Engineer: One isoleucine on our target, the fimbrial operon regulator from Enterobacterales, touches both helices of our 64-residue minibinder and the loop between them.

The target sequence is MEINNFSLNFEYISERKIFCHSIGYELFLLRQRNSMTGAELGKLLNISQQQISRYERGINKIPIDILFHILNIFDISISDFFEKVSKRVITLKYKIKYDSDNNIPFFENII

The starting binder is MSELSEEERFIKFAARPIVRFLEYLLDRAENGDGDDRIDLSEIDADAVFFPVFVYALRRFEAQQ

A model of the two together, with the target as the first chain:
Amino acid sequence: MEINNFSLNFEYISERKIFCHSIGYELFLLRQRNSMTGAELGKLLNISQQQISRYERGINKIPIDILFHILNIFDISISDFFEKVSKRVITLKYKIKYDSDNNIPFFENII
Amino acid sequence: MSELSEEERFIKFAARPIVRFLEYLLDRAENGDGDDRIDLSEIDADAVFFPVFVYALRRFEAQQ
């Protein structure tokens, strides 16, 4: 609970990684909902299927121009996409605060 | 849903500044000139989303 005045550096670093993961995961869901394979999306963007996978897993940071292209392909506004990402971030962060027996539990694939 | 949760109110609150900032980035990428031009391929999406989220969170908490 010392944590109520927490270090901004720690929160900043931790939440950056959560954002990378959450952006990627929401892109994965968006692609899946549109019945598009990673290979097909990669072809549209002139990016390898492997790079699409790395973006979706949050391993590689996605440039914002590529994000805009993907959102345009799927006809979703940046506002709607940001809301989905933000909801996921809050859910993951909230879960960490509530699961006190696991200080690292906000998912197995934490980077 | 007849009532929005605190989280949903925050999420809607935070979306406004992200849209404005991204409109700014797009304008600079499209209409910027010389040193004012922004190269969107050099900016990572999380580097935009994260600071806007933190800014919005601080503002939202301050208004409670």

Analyst: That is target Ile64, part of a largely hydrophobic site that includes Phe19, Phe68 and Phe82, with charged residues nearby. Every structure and outcome here is a computed prediction, unchecked by experiment.

Engineer: Is the F53R candidate a stronger or weaker binder than the starting design?

Analyst: Far weaker, by prediction. Phe53, in the binder's second helix, rests against target Phe19, Ser86, Val89 and Ile90. Arginine keeps only Phe19 of those and forms a salt bridge with target Glu15, but approaches the positive Lys93. Lost packing and repulsion probably outweigh the bridge.

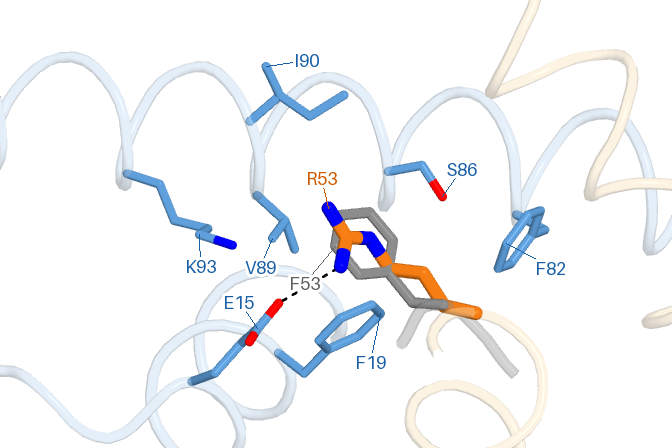
F53R is shown with the old side chain gray, the new one orange, and target residues including Glu15, Phe19 and Lys93 blue. In every panel, a dashed line is a polar contact in that particular model; the text follows the consensus of the predictions, so the two can differ.

Engineer: What is your verdict on V19H with I43N: help, hindrance or neither?

Analyst: A large predicted hindrance. Binder His19 only grazes target Ser79, where valine packs. In the binder's loop, Asn43 keeps the backbone hydrogen bond to target Ile64 but loses isoleucine's packing, and the binder shifts. Either polar replacement could be responsible.

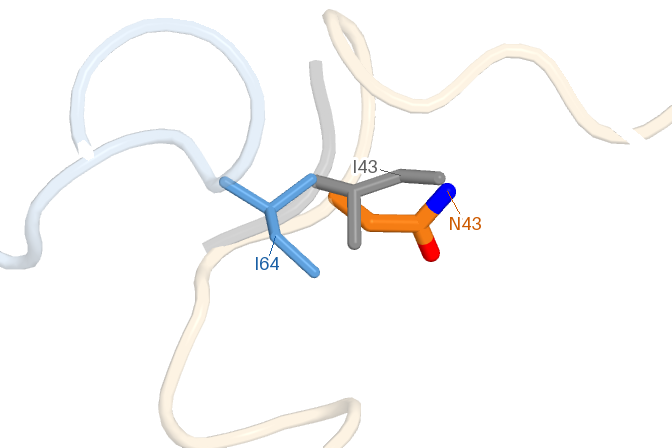
I43N is shown beside target Ile64.

Engineer: Should I worry about I11R with D46I?

Analyst: Yes, binding is predicted to worsen sharply. Binder Ile11 lies against target Glu83, Lys87 and Ile90, while binder Asp46 forms salt bridges with target Arg16 and Lys61. Isoleucine cannot make those bridges, though the candidate has no reliable placement to show which change matters.

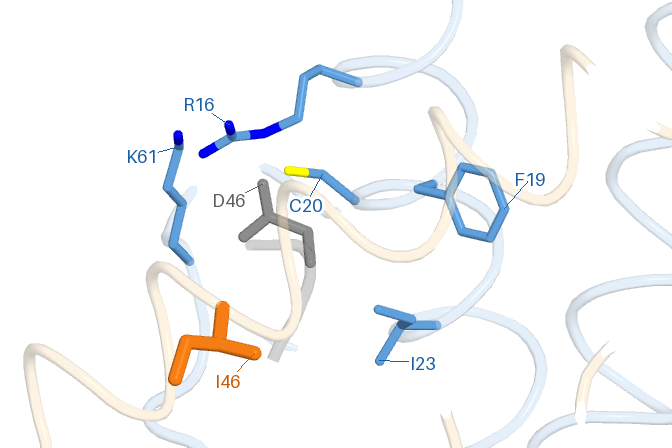
D46I is overlaid on the earlier pose, near target Arg16 and Lys61.

Engineer: Does I43L with D44S cost us anything?

Analyst: Yes, much of the predicted binding. The original loop residues touch target Ile64 and Lys61, respectively. Where this candidate sits is uncertain, so its contacts cannot explain the loss.

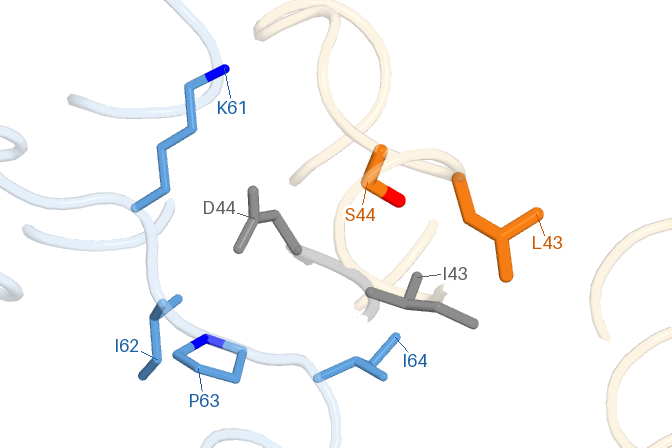
I43L and D44S are overlaid on the earlier pose, near target Lys61 and Ile64.

Engineer: Should L22Y with L40K bind worse than the best design so far?

Analyst: Yes, it is expected to bind far worse. Binder Tyr22 keeps leucine's contacts with target Phe68 and Ile78 but loses Ile64 as the binder moves. Binder Lys40 retains packing against target Ile64, Asp65 and Phe68 and adds backbone hydrogen bonds. Polar groups may suit this oily patch poorly, despite those bonds.

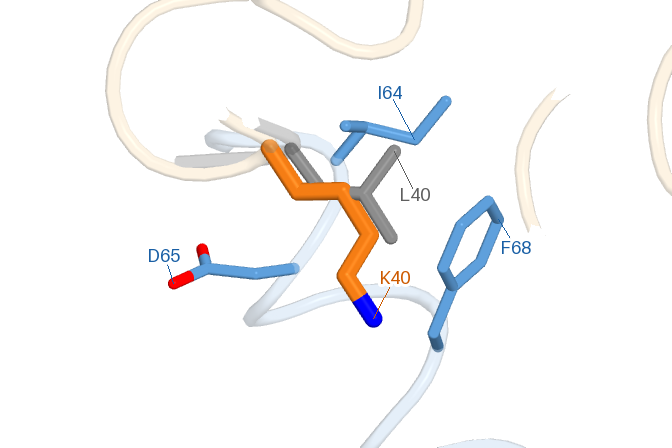
L40K is shown near target Ile64, Asp65 and Phe68, with the old binder overlaid on the new pose.

Engineer: Is A45K with A47D stronger or weaker?

Analyst: Much weaker in the prediction, with no dependable pose. Binder Ala45 nestles against target Ile64 and Leu67, its backbone hydrogen-bonded to Ile62, while binder Ala47 just brushes target Arg16. Lysine may be too bulky, but its effect is not isolated.

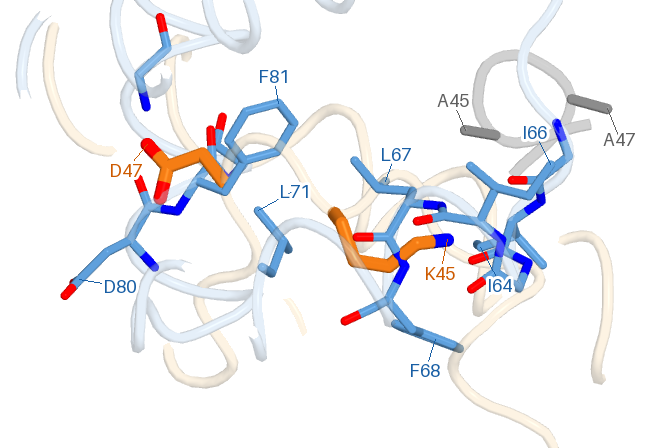
A45K and A47D are overlaid on the earlier pose, with target Ile64, Leu67 and Phe81.

Engineer: Does D44F help or hinder?

Analyst: It greatly hinders predicted binding. Binder Asp44 lies against target Lys61, so an acid may suit that positive neighbor better than a ring does. The new arrangement is too uncertain to confirm this.

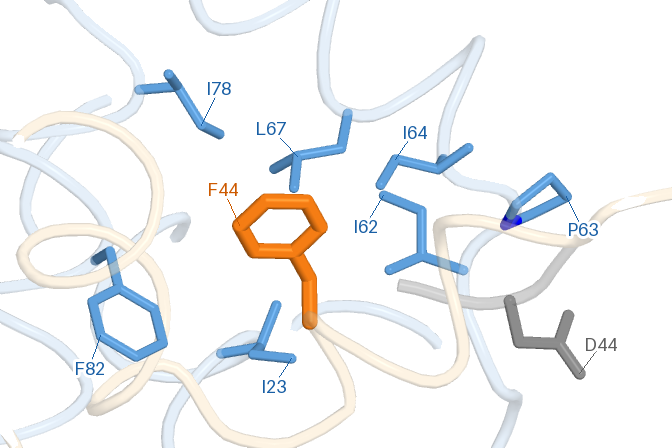
D44F is overlaid on the earlier pose, with target Ile62, Pro63 and Ile64.

Engineer: Is L40M with A45D cause for concern?

Analyst: Yes, modelled binding falls steeply, and no clear pose emerges. Both original residues touch target Ile64. Putting a charge in alanine's hydrophobic niche is plausibly costly, though methionine may contribute.

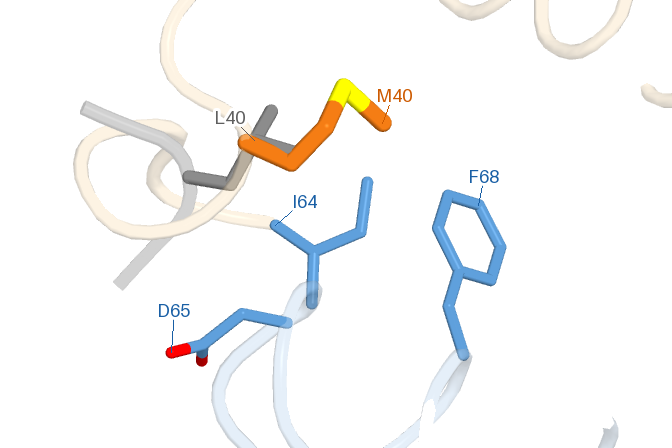
L40M is shown with target Ile64, Asp65 and Phe68.

Engineer: Do we lose anything with S41Q and F53I?

Analyst: Yes, a great deal of predicted binding. Binder Ser41 only skims target Pro63 and Asp65, whereas binder Phe53 packs broadly. That makes the missing ring a suspect, but the new contacts are unresolved.

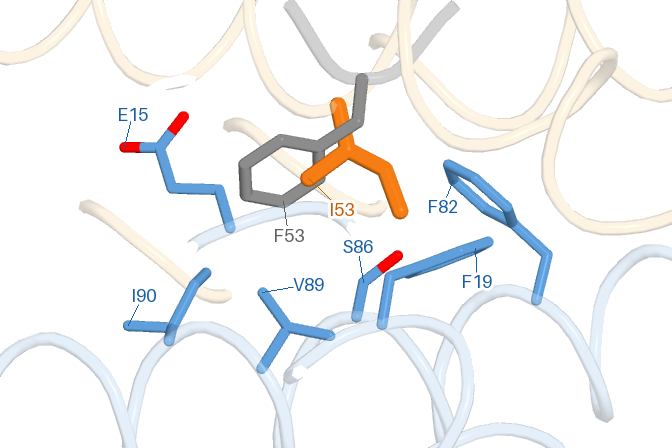
F53I is shown with target Phe19, Ser86, Val89 and Ile90.

Engineer: Should L22F bind worse than the best design so far, still our starting sequence?

Analyst: No, it is predicted to bind better. In the binder's first helix, Phe22 keeps leucine's contacts with target Ile64, Phe68 and Ile78 and also reaches Phe82. The larger nonpolar ring probably fills this patch more fully. Binder Leu40 gains backbone hydrogen bonds to target Ile64 and Asp65, although binder Phe49 loses some packing. L22F carries forward.

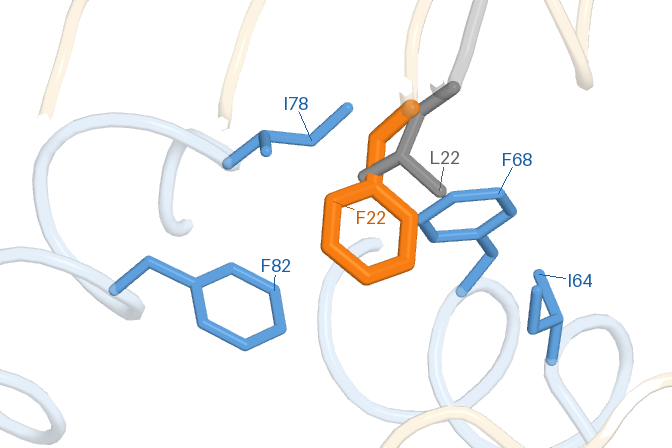
L22F is shown with target Ile64, Phe68, Ile78 and Phe82.

Engineer: On that background, is I43L with F53V stronger or weaker?

Analyst: Far weaker, as modelled. Binder Leu43 keeps the backbone bond to target Ile64 but loses the packing. Binder Val53 still touches target Phe19 but no longer Ser86 or Val89, and the pose changes. Hydrophobicity alone seems insufficient without the shape to match.

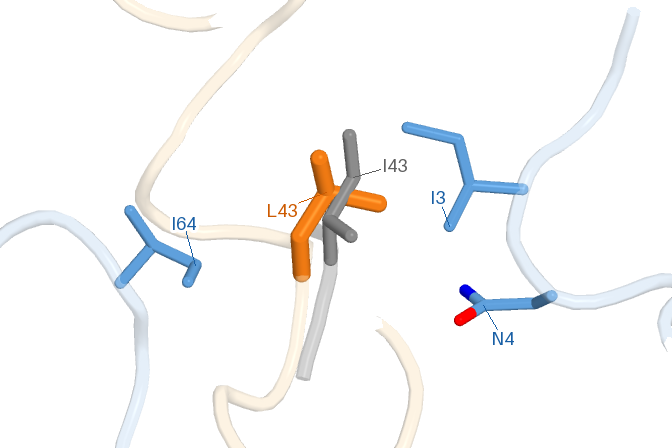
I43L is shown near target Ile64, with the old binder overlaid on the new pose.

Engineer: What is your verdict on I11N with D44W?

Analyst: A major predicted hindrance. It replaces an isoleucine touching target Ile90 and the acid beside target Lys61. Tryptophan may share phenylalanine's difficulty in the loop, but there is no trustworthy pose to check.

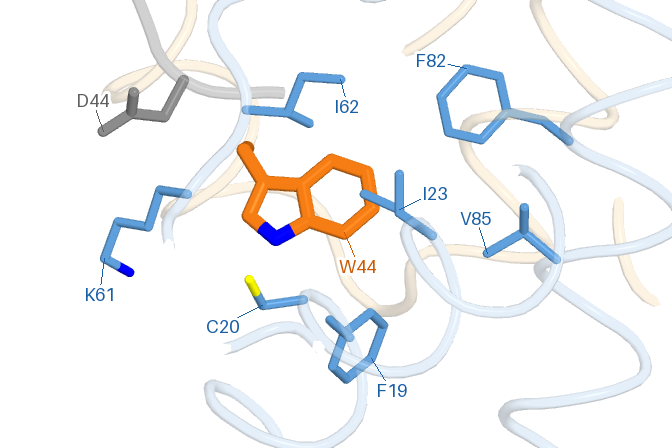
D44W is overlaid on the earlier pose, with target Phe19, Lys61 and Ile62.

Engineer: Should D44Q with F53L worry me?

Analyst: Yes, expected binding is much worse. The binder gives up a charge beside target Lys61 and a ring against target Phe19. Either could matter, and the candidate's placement is unclear.

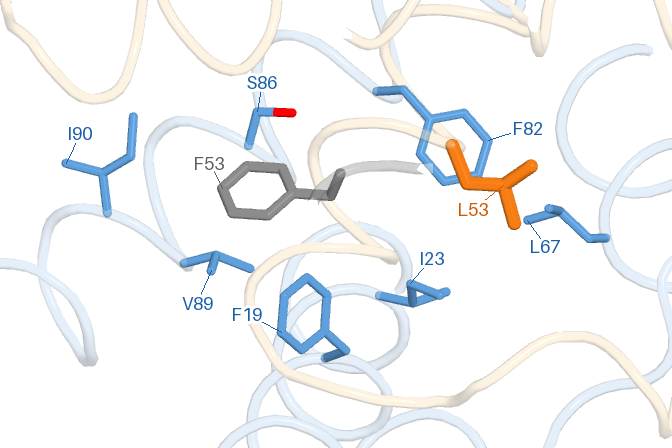
F53L is overlaid on the earlier pose, with target Phe19, Ser86 and Val89.

Engineer: Is there a cost to I43K with F53I?

Analyst: A heavy one in predicted binding. A charged side chain replaces the isoleucine against target Ile64, and binder position 53 again loses its ring. No convincing complex emerges to show new contacts.

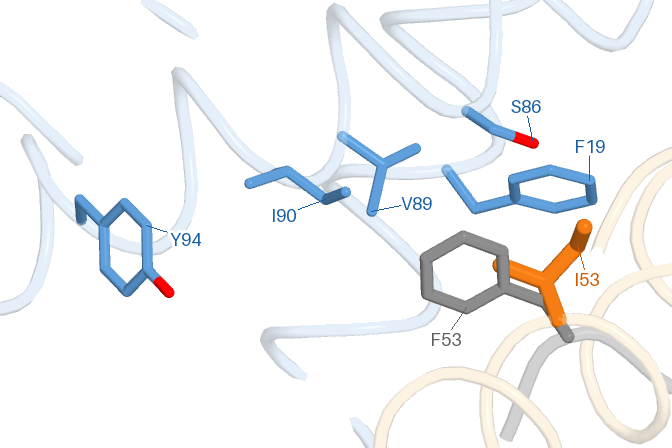
F53I is shown with target Phe19, Val89 and Tyr94.

Engineer: Should D46E bind worse than the best design so far?

Analyst: Yes, far worse by prediction. Glutamate keeps aspartate's salt bridges to target Arg16 and Lys61 and its contact with Cys20. Elsewhere, binder Lys12 loses its bridge to target Glu83, while binder Arg58 gains one to target Glu15. These contacts do not explain so large a drop.

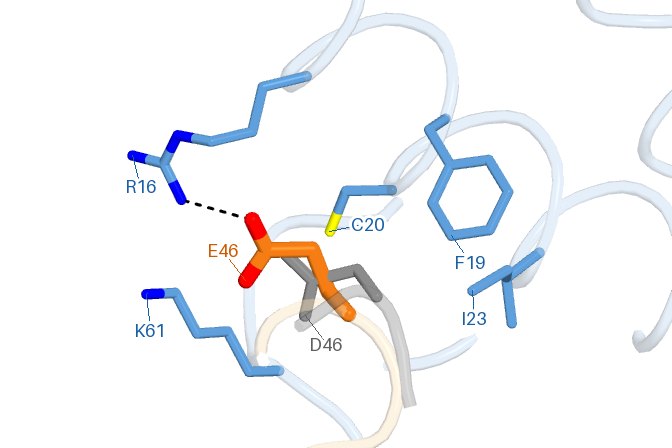
D46E is shown with target Arg16, Cys20 and Lys61.

Engineer: Is L40F with F53R stronger or weaker?

Analyst: Much weaker, as computed, and it cannot be placed reliably. Binder Leu40 fits against target Ile64, Asp65 and Phe68, where a ring might crowd. However, F53R alone is damaging in the starting design, so this says little about L40F.

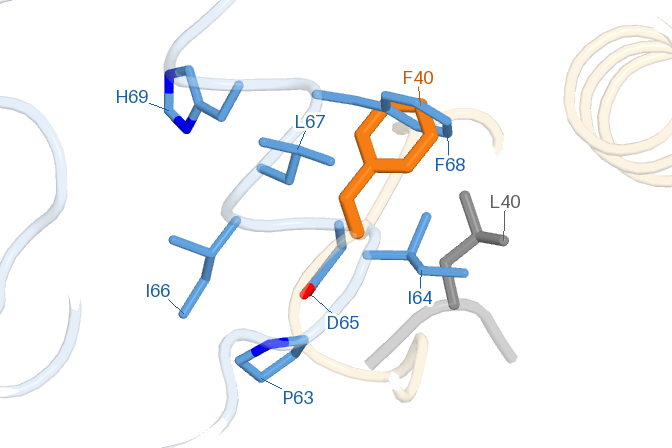
L40F is overlaid on the earlier pose, with target Ile64, Asp65 and Phe68.

Engineer: Is I11S with V19A a help, a hindrance or neither?

Analyst: A predicted help. Binder Ser11 gives up isoleucine's contact with target Ile90, keeps Glu83 and Lys87, and hydrogen-bonds to the Lys87 backbone. Binder Ala19 touches target Ile78 and Ser79, as valine does. Binder Glu8 also gains a salt bridge to target Lys87, and binder Phe22 reaches target Leu67. Smaller side chains may let the first helix settle better, though neither replacement can be credited alone. Both carry forward.

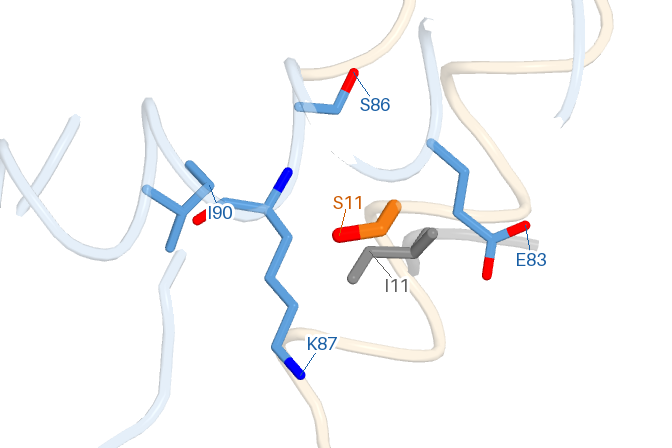
I11S is shown with target Glu83, Ser86, Lys87 and Ile90.

Engineer: Which design is best overall?

Analyst: The one combining I11S, V19A and L22F. It is predicted to bind far better than the start, with a confidently modelled interface.

Its sequence is MSELSEEERFSKFAARPIARFFEYLLDRAENGDGDDRIDLSEIDADAVFFPVFVYALRRFEAQQ

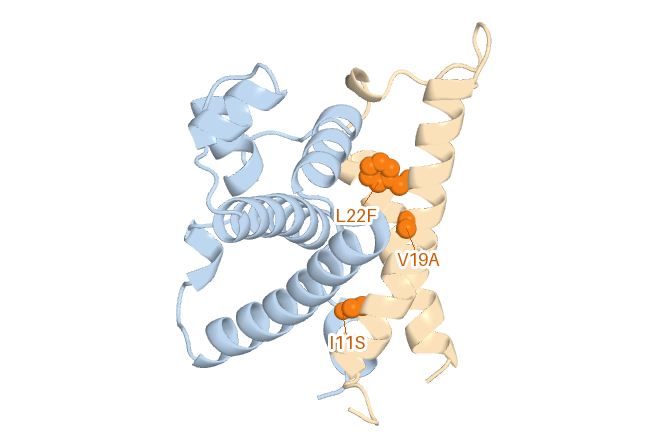
The final complex shows the target in pale blue and the binder in pale orange, with I11S, V19A and L22F as orange spheres.

Engineer: What does this target want from a binder?

Analyst: The predictions favor phenylalanine at binder position 22, against target Ile64, Phe68 and Phe82, and at binder position 53, against target Phe19, Ser86 and Val89. Binder Phe49 and Phe50 also cover target Phe19, though no candidate varies them. In the binder's first helix, small Ser11 and Ala19 are favored as a pair, with Glu8 and Lys12 pairing with target Lys87 and Glu83.

Around the loop, the predictions favor keeping binder Leu40, Ile43 and little Ala45, whose backbones bond to the target's Ile62 to Asp65 stretch. They also favor binder Asp44 beside target Lys61, and binder Asp46 bridging target Arg16 and Lys61.

The clearest things to avoid in the binder are arginine at 53, phenylalanine at 44 and even glutamate at 46. Smaller aliphatic residues at 53 and charged or polar ones at 40, 43 and 45 also look unfavorable, but that evidence comes only from paired replacements.